Researcher: The binder covers a patch of strands, helices and adjoining loops on a Streptococcus HicB family antitoxin, from a type II toxin-antitoxin system.

The target sequence is: MIKNYPAIFHNEANGRYWVEFPDFAGGTQGDNLEEARRNAKEFLSGVLETYYIEKMPLPDPSNLDTLCTCDGHVEFVEV

The starting antibody Fv, numbered sequentially along each chain, is: VH: QVQLVQSGAEVKKPGSSVKVSCKASGYRFRVFPIHWVRQAPGQGLEWMGEIQPSSGWTDYNQRFKGRVTITADESTSTAYMELSSLRSEDTAVYYCARLAYLPKKLDVIWGQGTLVTVSS VL: DIVMTQTPLSLSVTPGQPASISCRSSQSLLRSYGDTSLHWYLQKPGQSPQLLIYEVSNRASGVPDRFSGSGSGTDFTLKISRVEAEDVGVYYCMQDLRNRLTFGQGTKLEIK

The predicted pose of the binder on its target:
Amino acid sequence: MIKNYPAIFHNEANGRYWVEFPDFAGGTQGDNLEEARRNAKEFLSGVLETYYIEKMPLPDPSNLDTLCTCDGHVEFVEV
Amino acid sequence: QVQLVQSGAEVKKPGSSVKVSCKASGYRFRVFPIHWVRQAPGQGLEWMGEIQPSSGWTDYNQRFKGRVTITADESTSTAYMELSSLRSEDTAVYYCARLAYLPKKLDVIWGQGTLVTVSS
Amino acid sequence: DIVMTQTPLSLSVTPGQPASISCRSSQSLLRSYGDTSLHWYLQKPGQSPQLLIYEVSNRASGVPDRFSGSGSGTDFTLKISRVEAEDVGVYYCMQDLRNRLTFGQGTKLEIK
């Protein structure tokens, strides 16, 4: 069904964002927050599709209590 | 089964452009970024940039400052790197690479490399 | 950009002896969820780079156990417990913390 996974959005000094997905050991970027959100959704969609094709079990979404967000903020990404 | 196959070697004049292709097979092209890395003769690896094929979003190494353009065509599963205003220092082997984080490994695939020679 | 500095840049080793290569990053490579984005590659003469070690200490598939990696934060080490002739080539550390790759300068390993 619909899956939500946390992503950590880090704002850089030039207004760019880089995005981490704790559950997939990867991420994406964007030149602004709106682009970063869109790219994050596309990244997650592609990774979930890869898990499906490769028959890999999906990880449970990480608990926010276990994450070091440092200078970022968390948004849950839906696909 | 997963492969990145690059276009063949090229000889170019200074001031011209080159466009190297990288055709992916054996996986979902749109899912993972394609990186471009070059290596001048006898020198180390230098990252040029990346593209996310699904969105067309790119990020570039500042050292190439407006001379590199990376594109992707999902319909042919092919990424392209174009380097303009070529100089003799751009003589190098150009690689494409895909890095994929999977639950039990980091799966890294490199293309075979494309020699670009810039000479008058 | 994150700068990666390797030492030594060249290493000449008698077969069967150990070798050690250091890599230092200009900032921490630790991800927010605890993994560390530091990897090692070997480029044998005339070949594309091949992954040896990922995320500091995990050997890639098919890599002999004489290769090991260690380190944390900004300081990392690749060790070869007993160098063999097939280990000749250039070793690179690489980081991909923000999907931007940077490489160390490379360490050329030769057999004495």

Modeller: Every structure here, like every gain, loss or tie in binding, is a computational estimate rather than a measurement.

Researcher: Does light-chain S32I/Y33F make a better or worse binder? In CDR-L1, S32 hydrogen-bonds to target E20 and the C68 backbone, while Y33 rests against target E20, F21, P22 and A25.

Modeller: A worse one, by prediction, with no reliable placement on the target. Both substitutions remove a hydroxyl. Losing the serine's hydrogen bonds is a plausible cause, but neither substitution is isolated.

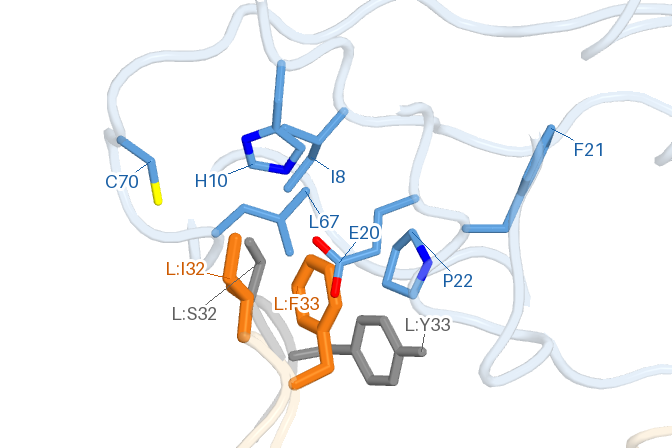
Light-chain S32I/Y33F near target E20, F21 and P22, with old side chains gray, new ones orange and target residues blue. The close-ups each come from a single predicted structure, whose polar contacts are dashed; only those that persist from model to model count as bonds in the text.

Researcher: Heavy-chain V31, in CDR-H1, lies against target G46. Does V31Q hold on as well?

Modeller: Just as well, in the model. Glutamine keeps that contact and hydrogen-bonds to the target's G46 backbone and T50. The cost of shedding water may cancel the benefit, and the baseline keeps valine.

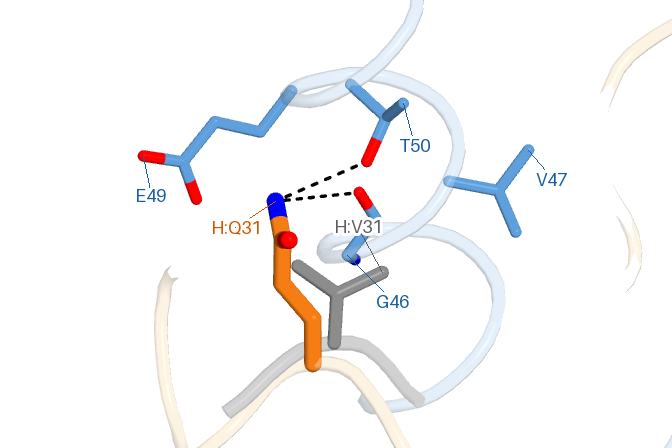
Heavy-chain V31Q with target G46, V47, E49 and T50.

Researcher: Heavy-chain Y101, in CDR-H3, touches target A25. If I order Y101F, should it bind better or worse?

Modeller: Predicted binding is about the same, so tyrosine stays. Phenylalanine only grazes target F24 and A25, and the tie suggests that the hydroxyl contributes little.

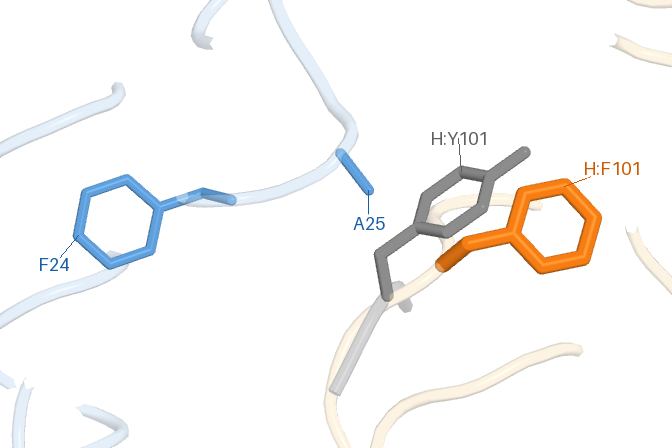
Heavy-chain Y101F with target F24 and A25.

Researcher: What would you anticipate from heavy-chain V31T, at the valine over target G46?

Modeller: Essentially no computed change, and the baseline stands. Threonine has nearly valine's shape and covers the same glycine, so this position seems to tolerate polarity without rewarding it.

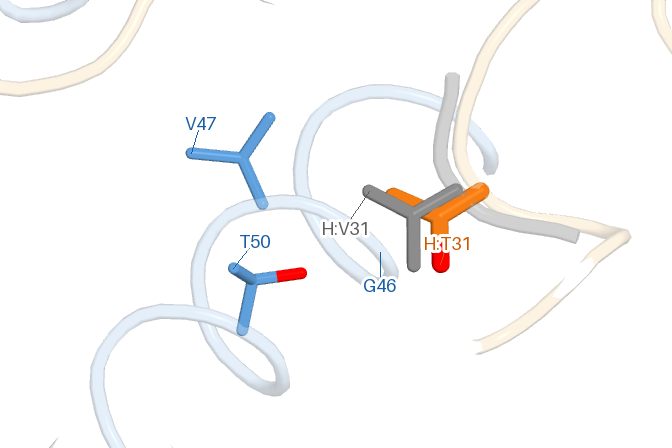
Heavy-chain V31T with target G46, V47 and T50.

Researcher: Light-chain N99, in CDR-L3, hydrogen-bonds to the backbone of target G27. How does N99M stack up?

Modeller: Roughly level in predicted binding, so it is not kept. Methionine lies along target G27, T28 and Q29, but the backbone bond goes, as does one between heavy-chain Q52 and target T28. Packing perhaps offsets those losses.

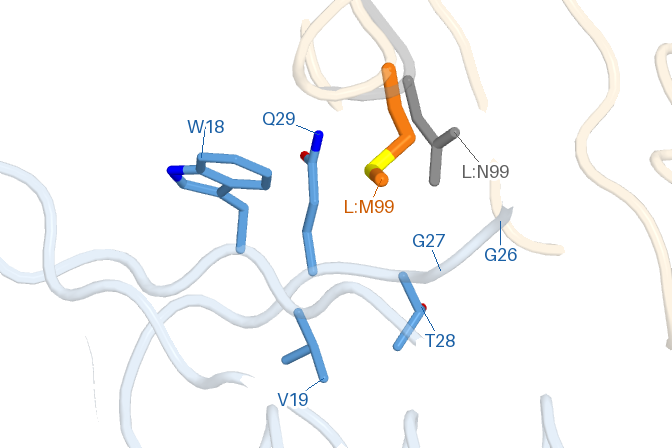
Light-chain N99M with target W18, G27, T28 and Q29.

Researcher: Heavy-chain K104, in CDR-H3, has no lasting target contact. Is K104G a better or worse binder?

Modeller: A better one, the predictions say, and it becomes the baseline. Glycine has no lasting contact either, though heavy-chain V31 now reaches target V47. Direct contacts don't explain the gain; glycine may let the loop settle more comfortably.

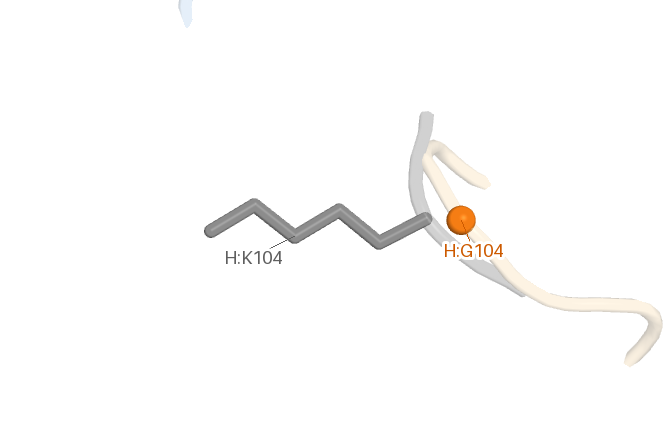
Heavy-chain K104G, with no target residue close enough to draw.

Researcher: Light-chain R31, in CDR-L1, just brushes target E20 and A25. Does R31N hold on as well as the baseline?

Modeller: No, it is predicted to hold far less well, and no dependable bound arrangement emerges. Such faint contacts don't account for that. Arginine may support the loop or supply positive charge near the target's acidic E20.

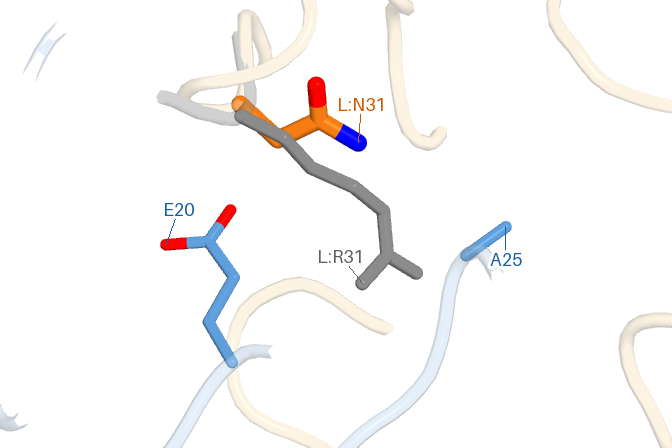
Light-chain R31N with target E20 and A25.

Researcher: Suppose I order heavy-chain Y101N, replacing the ring against target A25. Better or worse?

Modeller: Worse; computed binding drops. Asparagine still meets target A25, but heavy-chain P103 loses target M56. Since phenylalanine is tolerated here, an aromatic ring may help position CDR-H3.

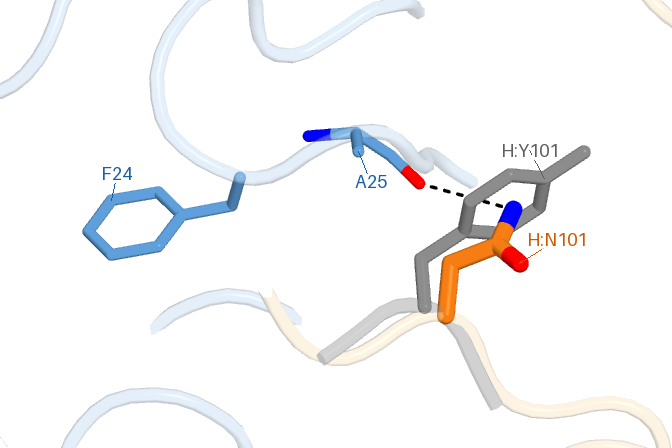
Heavy-chain Y101N with target F24 and A25.

Researcher: In this baseline, heavy-chain R28 of CDR-H1 leans on target I53. What do you expect from R28L?

Modeller: A predicted improvement, which is carried forward with K104G. Leucine sits against target E49, and light-chain N99 gains contact with target Q29. Leucine probably fits the nonpolar stem of that glutamate better than a long, flexible arginine does.

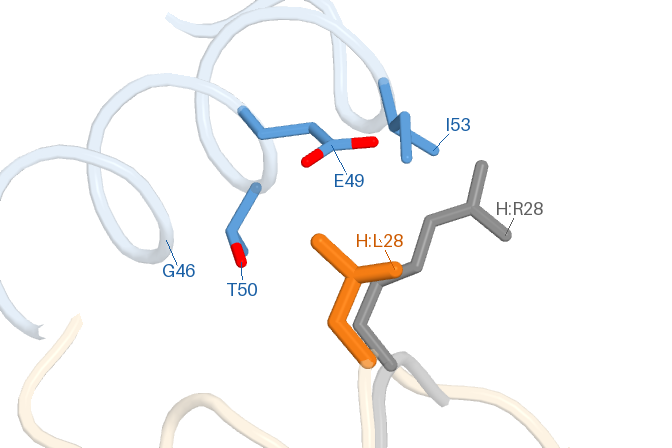
Heavy-chain R28L with target G46, E49, T50 and I53.

Researcher: How does light-chain R31N compare with this new baseline, where the arginine skims target E20 and A25?

Modeller: Far behind in predicted binding, again without a trustworthy placement. The same result on both backgrounds suggests that this arginine matters more than its contacts imply.

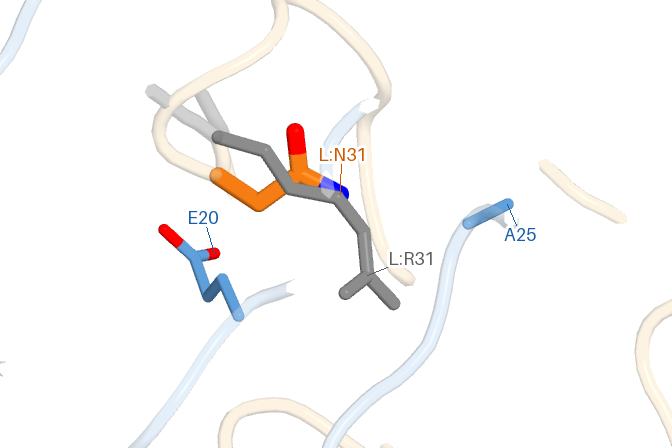
Light-chain R31N beside target E20 and A25.

Researcher: Is heavy-chain L102I/light-chain R98T a better or worse binder? L102, in CDR-H3, grazes target T50 and M56. R98, in CDR-L3, lies on target W18 and hydrogen-bonds through its backbone to target Q29.

Modeller: Far worse, as modelled. Isoleucine makes no stable contact, while threonine keeps target W18 and bonds through its backbone to target R16. Heavy-chain E50 and W57 gain contacts, but heavy-chain V31 and Q52 lose some. Either substitution could be responsible.

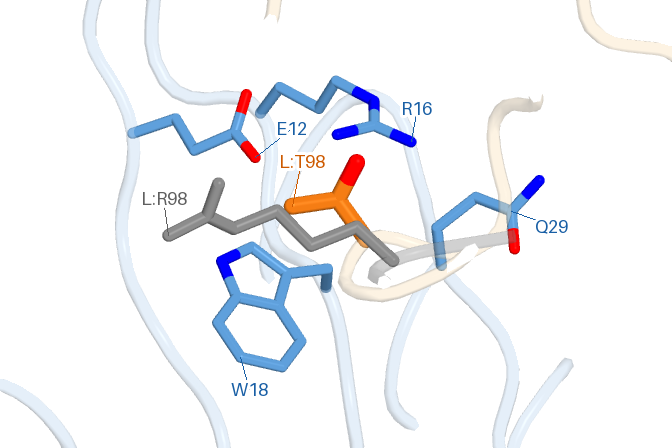
Light-chain R98T with target E12, R16, W18 and Q29.

Researcher: Does light-chain R98N alone, at that arginine touching target W18 and Q29, hold on as well?

Modeller: No, its predicted hold is far weaker, although asparagine retains both contacts. Heavy-chain Q52 loses target T28 and Q29, and heavy-chain W57 trades target R16 for E35. Arginine's reach and charge probably matter, since it pairs with target E12 in the starting design.

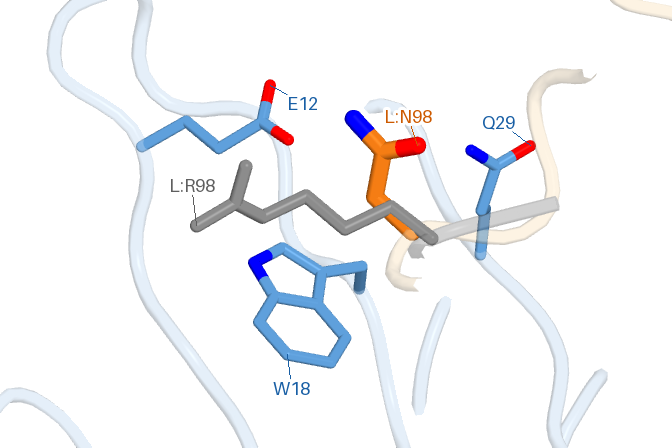
Light-chain R98N with target E12, W18 and Q29.

Researcher: Would heavy-chain L28R/L102I bind better or worse if I ordered it? L28 contacts target E49, and L102 lightly meets target T50 and M56.

Modeller: Worse; expected binding falls sharply. Arginine regains target I53 and forms a salt bridge with E49, but heavy-chain R30 loses its own bridge to that glutamate, suggesting competition. Isoleucine again finds no stable partner. Undoing R28L likely costs something, while L102I's share is unresolved.

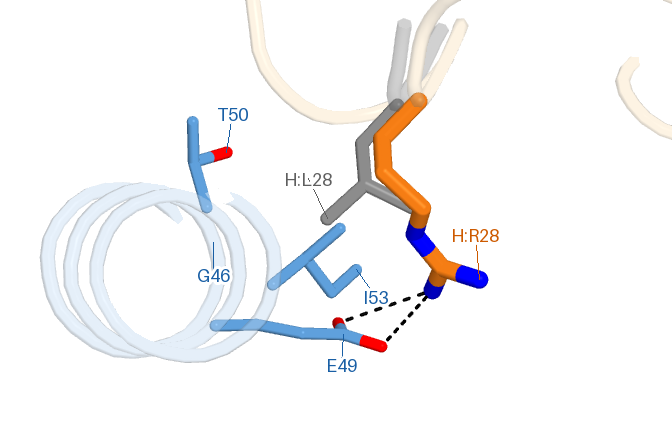
Heavy-chain L28R with target G46, E49, T50 and I53.

Researcher: What would you anticipate from heavy-chain L28I/R30F? L28 rests on target E49, and its CDR-H1 neighbour R30 forms salt bridges with target E42 and E49.

Modeller: A decline in computed binding. Isoleucine shifts to target I53, and phenylalanine has no consistent contact. Losing the charge pairs on this acidic helix is the likely cost, though the substitutions aren't separated.

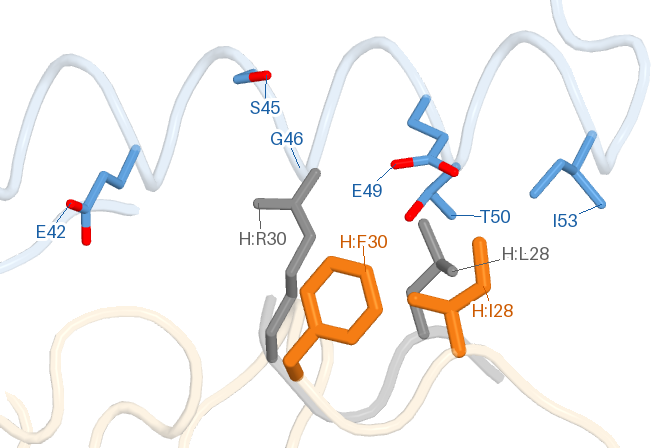
Heavy-chain L28I/R30F with target E42, S45, E49 and I53.

Researcher: Light-chain Y33 covers target E20, P22 and A25, and hydrogen-bonds to that alanine's backbone. Where does Y33N stand against the baseline?

Modeller: Ahead, by prediction, so it joins the baseline. Asparagine only skims target P22 and L67. However, heavy-chain L102 now presses on target M56, and light-chain R98 gains contact with target H10 and a salt bridge to target D71. Removing the ring may let other loops seat better.

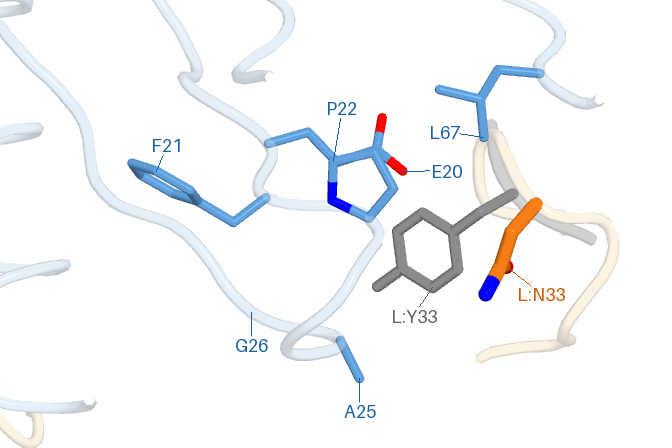
Light-chain Y33N with target E20, P22, A25 and L67.

Researcher: Does heavy-chain W57F/P103G make a better or worse binder? W57, in CDR-H2, lies against target R16, Q29 and G30, and P103, in CDR-H3, against target Y51 and M56.

Modeller: A better one in the predictions, and both substitutions are kept. Phenylalanine preserves the tryptophan's contacts, and glycine's backbone hydrogen-bonds to target Y51. New hydrogen bonds also link heavy-chain R30 to target S45, and the heavy-chain T58 backbone to target R16. Glycine offers flexibility and a backbone NH that proline lacks, which may help, but neither substitution can be credited alone.

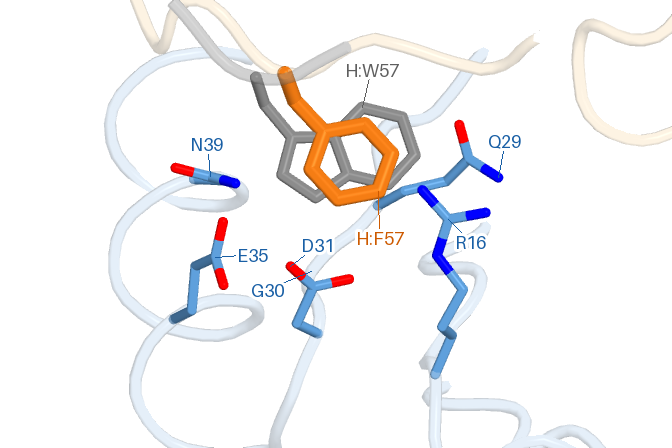
Heavy-chain W57F with target R16, Q29, G30 and E35.

Researcher: Which design is best overall?

Modeller: The one combining heavy-chain R28L/W57F/P103G/K104G with light-chain Y33N. It is predicted to bind far better than the start, and its interface is modelled with confidence.

Its sequence is: VH: QVQLVQSGAEVKKPGSSVKVSCKASGYLFRVFPIHWVRQAPGQGLEWMGEIQPSSGFTDYNQRFKGRVTITADESTSTAYMELSSLRSEDTAVYYCARLAYLGGKLDVIWGQGTLVTVSS VL: DIVMTQTPLSLSVTPGQPASISCRSSQSLLRSNGDTSLHWYLQKPGQSPQLLIYEVSNRASGVPDRFSGSGSGTDFTLKISRVEAEDVGVYYCMQDLRNRLTFGQGTKLEIK

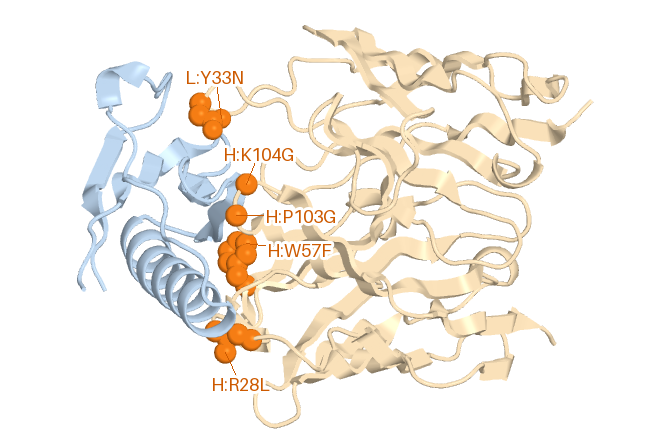
The whole final complex, with the target pale blue, the binder pale orange and side chains that differ from the start as orange spheres.

Researcher: What does this target want from a binder?

Modeller: Along the target's acidic helix, the predictions favor leucine at heavy-chain 28, with heavy-chain R30 pairing with target E42 and E49. Valine suffices at heavy-chain 31, over target G46. In CDR-H3 they favor an aromatic ring at 101 and glycine at 104, with L102 on target M56 and the G103 backbone bonded to target Y51.

Across the strands, the favored design sets an aromatic ring at heavy-chain 57 and an acid at heavy-chain 59 against target R16. Light-chain S32 hydrogen-bonds to target E20, and light-chain N99 to the target's G27 backbone. The light chain also does best with a small, polar asparagine at 33 and arginines at 31 and 98, the latter meeting target H10, E12 and W18.

The predictions argue against replacing either light-chain arginine with a short neutral residue, or removing the ring at heavy-chain 101. Light-chain S32I and heavy-chain L28I, R30F and L102I also warrant caution, although each is predicted to lose ground only as part of a pair.